The starting design is a 63-residue minibinder that lays two helices against a DUF3052 domain-containing protein from Candidatus Planktophila sulfonica. All structures and outcomes described here come from computation, and real binding may differ.

Target sequence: MGFAKGELILEIGYGPDCDDALRADIKKIVATDFHEDTTTEVVDAVLLWFRDGDGDLVDELMDASTYLSETGPIWVLTPKVGRDGHVEPSDIQDAGPTCGLSQTSTIAVAKDWTATRLVARKAGKR

Starting binder sequence: SRRERERRRKEELGVIKMRLVLQIRPLLALKQSPAAGEEEKEELVRRIHILQEEKREAKRMRQ

The binder's first helix follows a target helix, with K17, M18, V21, I24 and R25 meeting the target's D59, M62, D63, S65 and T66. Further along, binder residues L28, K31 and Q32 reach the target loop holding T40, E41 and V42. On the binder's second helix, V45, I48 and H49 gather around the target's T40, and Q52 hydrogen bonds to its T39 and Y67. The binder's K55, K59 and R62 then form salt bridges with the target's D63, E60 and D59, respectively.

Q52K is predicted to bind more weakly than the starting design. The binder's glutamine rests against the target's T38 and hydrogen bonds to Y67 and the backbone of T39, whereas the lysine mutant has no reliable placement on the target. A glutamine amide can both donate and accept hydrogen bonds, and a longer, charged side chain that only donates may be a poor substitute.

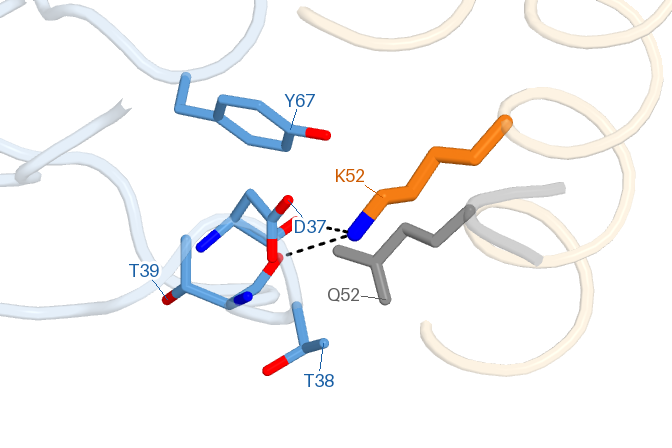
Q52K beside target residues D37, T38, T39 and Y67, with the old side chain in gray, the new one in orange and the target's residues in blue. Only one of the repeated predictions is pictured each time, with dashes for its possible hydrogen bonds; the text goes by what most predictions agree on, which may be fewer bonds.

Predicted binding after K55R is about unchanged. On the binder's second helix, the lysine pairs with the target's D63, while arginine reaches both D59 and D63. The binder's H49 gains a hydrogen bond to the target's T38 backbone, but its K17 loses a salt bridge to D63, so the gains and losses may cancel.

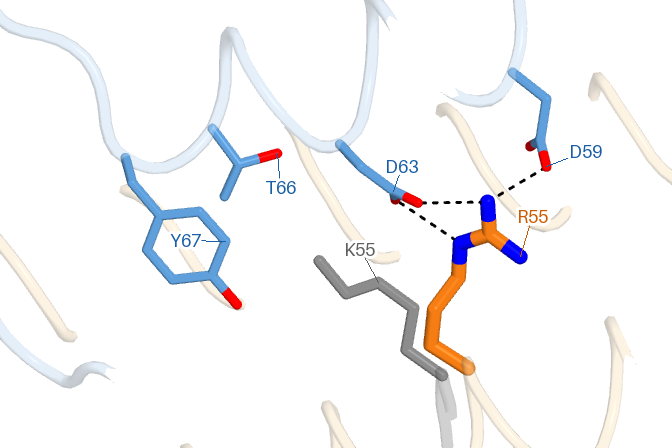
K55R with the target's D59, D63, T66 and Y67.

Once I24F is introduced, the modelled interaction weakens. The isoleucine, on the binder's first helix, lies against the target's T66. With phenylalanine the binder's position becomes uncertain, perhaps because a rigid ring cannot fit the space that a compact branched side chain fills.

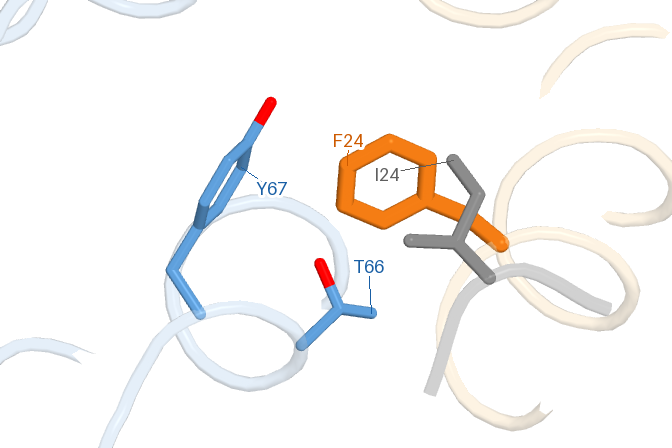
I24F near T66 and Y67 of the target.

The I48E mutant is dropped, as it is expected to bind far worse. I48 sits on the binder's second helix against the target's T40, and the glutamate version finds no dependable docking arrangement. Placing a charge in a nonpolar contact is usually costly, and the target's nearby E41 could add repulsion.

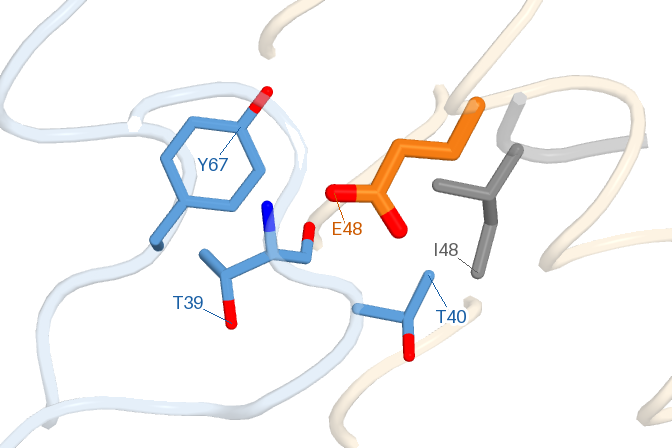
I48E laid onto the earlier design's pose, with the target's T39, T40 and Y67.

Against the starting design, R56F is predicted to be roughly equivalent. The arginine on the binder's second helix only grazes the target's T38, while phenylalanine lies against both D37 and T38. These polar residues probably offer an aromatic ring little to gain, and the mutation is not kept.

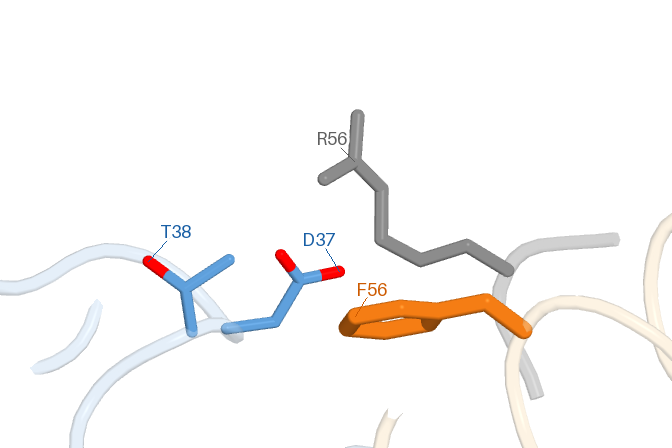
R56F alongside the target's D37 and T38.

Computed binding after I48S is greatly reduced. Serine is too short to reproduce the isoleucine's contact with the target's T40, and the complex can no longer be modelled with confidence. Since serine is uncharged, the loss of nonpolar bulk looks like a problem common to both mutations at this position.

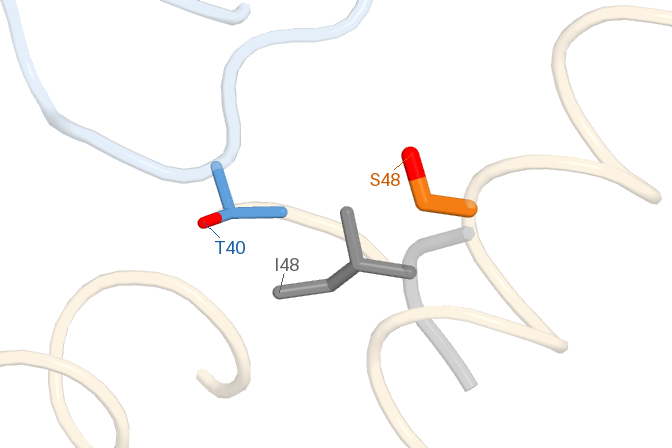
I48S next to the target's T40.

With R25I in place, the predicted interaction weakens. From the binder's first helix, the arginine leans on the target's T66 and hydrogen bonds to the backbone of S65 and T66, where the target helix ends. An isoleucine side chain cannot make such bonds, which may be why this mutant has no well-defined binding position.

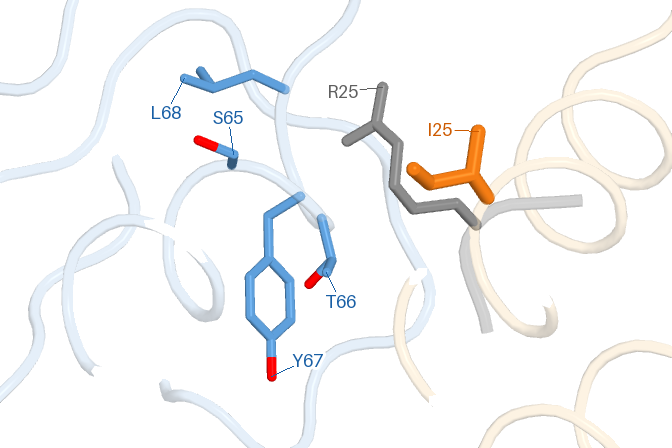
R25I with target residues S65, T66, Y67 and L68.

The R62N mutant brings no real gain or loss in predicted binding. Near the end of the binder's second helix, the arginine forms a salt bridge with the target's D59, and asparagine makes no lasting contact in its place. That bridge appears dispensable here, so the starting design remains the best design so far.

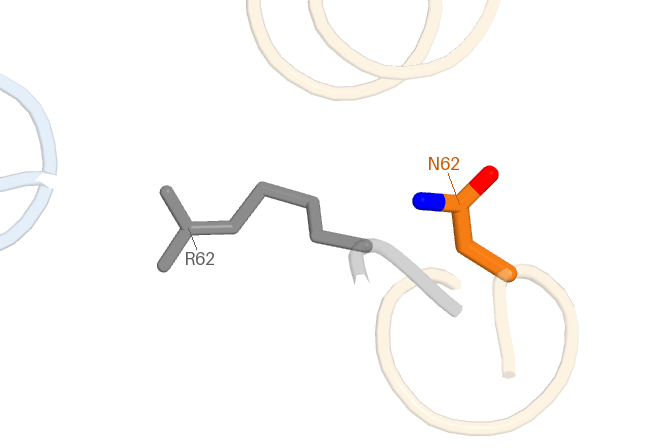
R62N with the old binder laid onto the new pose and no target residue close enough to draw.

K17M is predicted to bind far more strongly than the starting design. The lysine on the binder's first helix touches the target's D59 and D63 and forms a salt bridge with D63. Methionine gives up that bridge, keeps the D59 contact and settles against the target's M62, while the binder's K55 gains contact with T66. A flexible, uncharged side chain seems to suit this spot because it can cover the nonpolar M62 without burying a charge. This mutant becomes the best design so far, and K17M is carried forward.

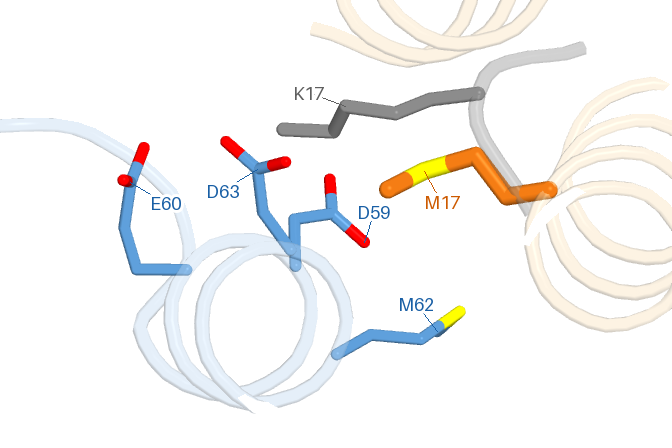
K17M among the target's D59, E60, M62 and D63.

Adding M18F leaves predicted binding essentially unchanged. Methionine and phenylalanine both rest on the target's M62 from this position on the binder's first helix. Either nonpolar side chain apparently does the job, and M18 stays.

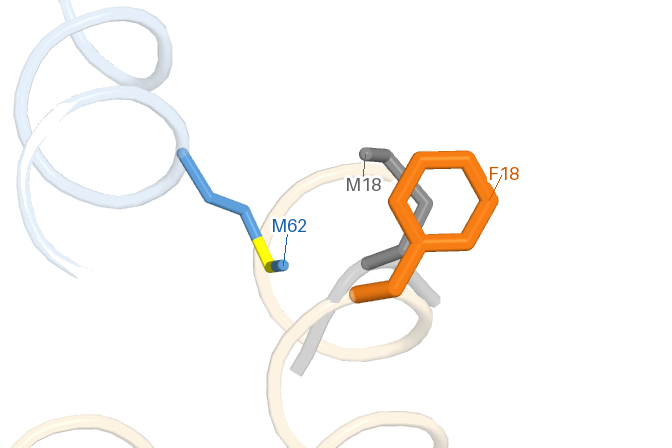
M18F beside the target's M62.

Once I48N is introduced, the modelled interaction weakens sharply. Asparagine does not hold the isoleucine's contact with the target's T40. The binder's H49 also leaves T40, its Q52 loses the bond to the T39 backbone, and its K31 trades a salt bridge with E41 for a hydrogen bond to T40. With three polar replacements faring badly, I48 likely provides nonpolar support for this part of the interface.

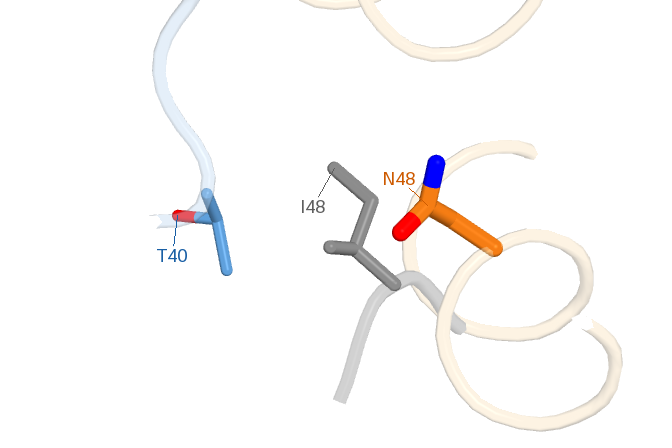
I48N near T40 of the target.

The Q63Y mutant is set aside, with far worse predicted binding. The binder's last residue only brushes the target's G55, D56, D59 and E60, and tyrosine has no consistent contact there. Elsewhere, the binder's M17 shifts from the target's D59 and M62 to D63, and its R25 loses a bond to the L68 backbone. Those shifts may account for the loss, but the contacts do not explain how a terminal mutation causes them.

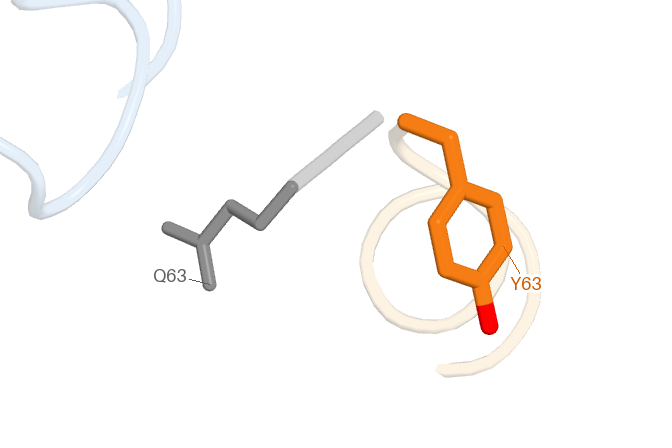
Q63Y with the old binder laid onto the new pose, where no target residue is near enough to show.

R62Y is predicted to be weaker than the best design so far. In this background the binder's arginine forms salt bridges with the target's D56 and D59, and tyrosine keeps neither. The binder's K55 also slips off the target's T66. Because R62N was tolerated before K17M, either the bridges matter more now or the bulky ring is itself unfavorable.

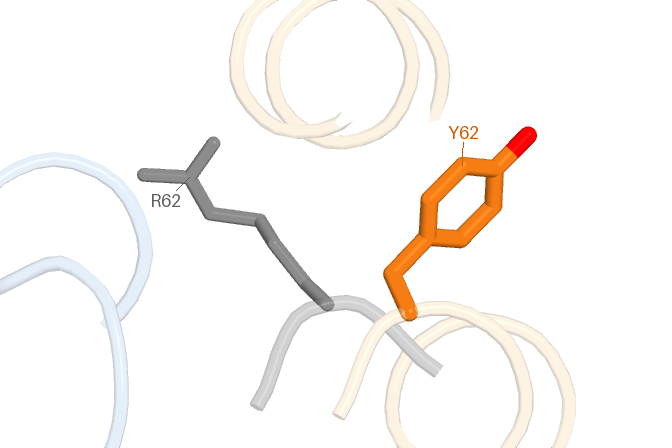
R62Y with the old binder laid onto the new pose and no target residue within drawing range.

Modelled binding after R25W is much reduced. The binder's arginine now hydrogen bonds to the backbone of the target's S65 and L68, and tryptophan retains only the contact with T66. The binder's M17 also loses the target's M62, and its V21 and I24 lose T66. The large ring appears to disturb the seating of the first helix as well as removing the hydrogen bonds.

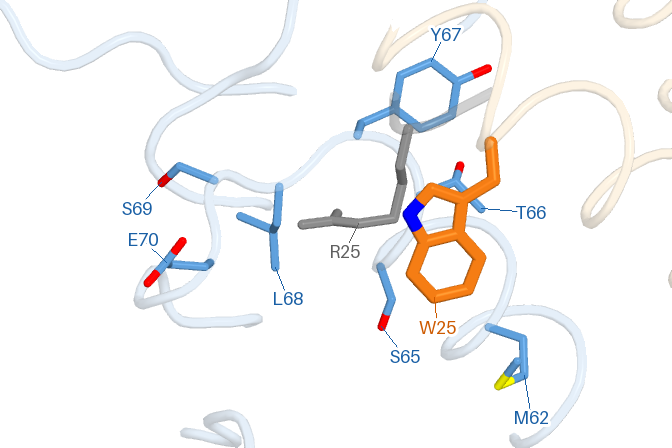
R25W with the target's M62, S65, T66, Y67, L68, S69 and E70.

When K55L is introduced, the predicted interaction stays about the same. The binder's lysine pairs with the target's D63 and lies against T66, whereas leucine only skims both. The binder's K31 and I48 also lose contact with the target's T40. The salt bridge thus seems expendable, and I48's value may lie partly in packing within the binder.

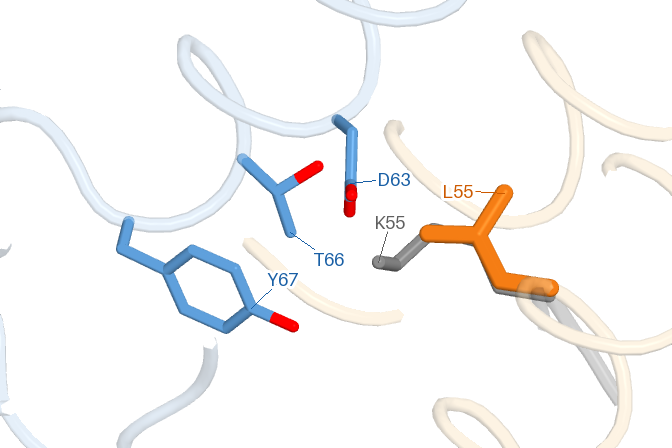
K55L near the target's D63, T66 and Y67.

The R25V mutant is expected to bind worse and is dropped. Valine still touches the target's T66 but cannot replace the arginine's hydrogen bonds to the S65 and L68 backbone. Valine, isoleucine and tryptophan all fall short despite their different sizes, suggesting that this position needs arginine's reach and hydrogen-bond donors.

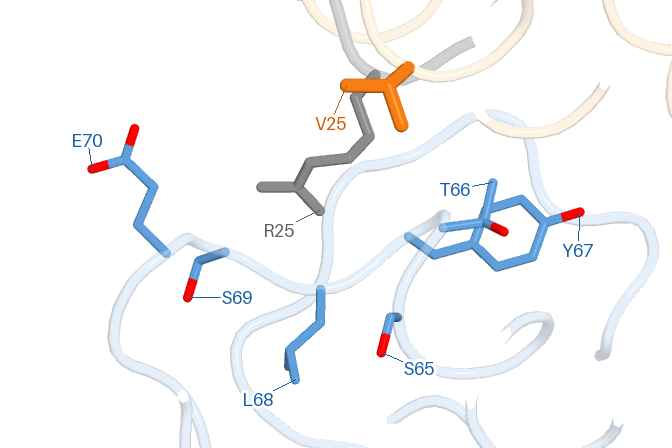
R25V alongside the target's S65, T66, Y67, L68, S69 and E70.

Compared with the best design so far, K55F is predicted to bind far more strongly. Phenylalanine gives up the lysine's salt bridge with the target's D63 and spreads across M62, D63 and T66. The binder's L28 moves from the target's T40 to V42 and T66, and its Q52 gains a bond to the T66 backbone, while V21 and R25 stop resting on T66. Since leucine brought no gain, the benefit probably comes from a ring broad enough to reach M62. K55F is carried forward with K17M.

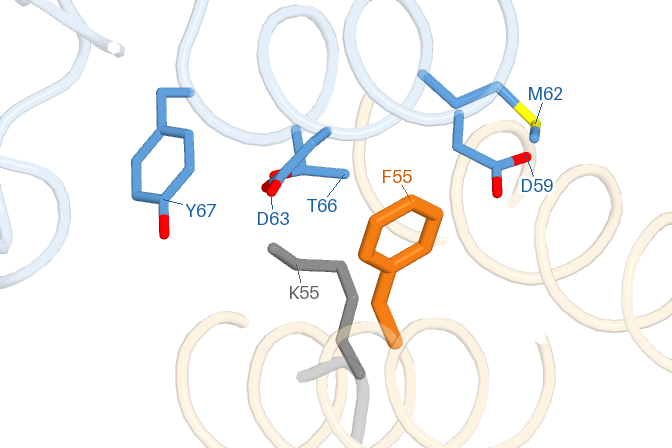
K55F with target residues D59, M62, D63, T66 and Y67.

Predicted binding after M17F is greatly reduced. Phenylalanine touches the target's D59 and M62 just as methionine does, but the binder's neighboring M18 loses its hold on M62. With F55 already on that patch, a rigid ring here may crowd a space that methionine can adapt to.

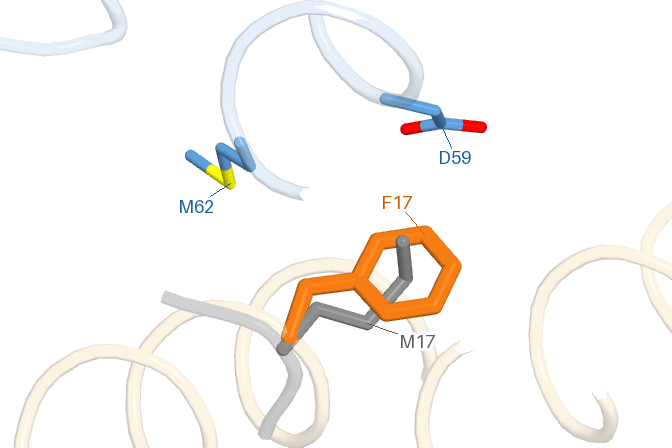
M17F beside the target's D59 and M62.

The best design overall carries K17M and K55F. It is predicted to bind far better than the starting design, with a confidently modelled interface.

Final binder sequence: SRRERERRRKEELGVIMMRLVLQIRPLLALKQSPAAGEEEKEELVRRIHILQEEFREAKRMRQ

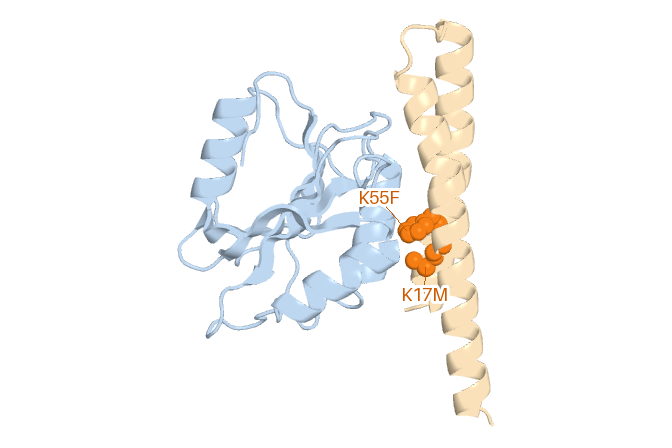
The final complex, with the target in pale blue, the binder in pale orange and the side chains that differ from the start as orange spheres.

For this target, the predictions favor nonpolar coverage of M62 and T66, even at the cost of salt bridges to D63. On the binder, that means a flexible methionine at 17 and a broad aromatic ring at 55, supported by methionine or phenylalanine at 18 and the compact V21, I24 and L28. They also favor arginine at 25, which in the final design bonds to the backbone of the target's S65, L68, S69 and E70, and glutamine at 52, which meets T66 and Y67. Isoleucine is preferred at 48, although it makes no steady target contact in the final design. The binder's K59 and R62 complement the target's acidic D56, D59, E60 and D63, though the evidence that the R62 bridges matter is mixed.

The predictions argue against polar side chains at binder position 48, hydrophobic replacements for R25, lysine at 52, phenylalanine at 17 or 24, and tyrosine at 62 or 63. Extra contacts alone, such as a second salt bridge from 55 or a ring at 56, bring no predicted benefit.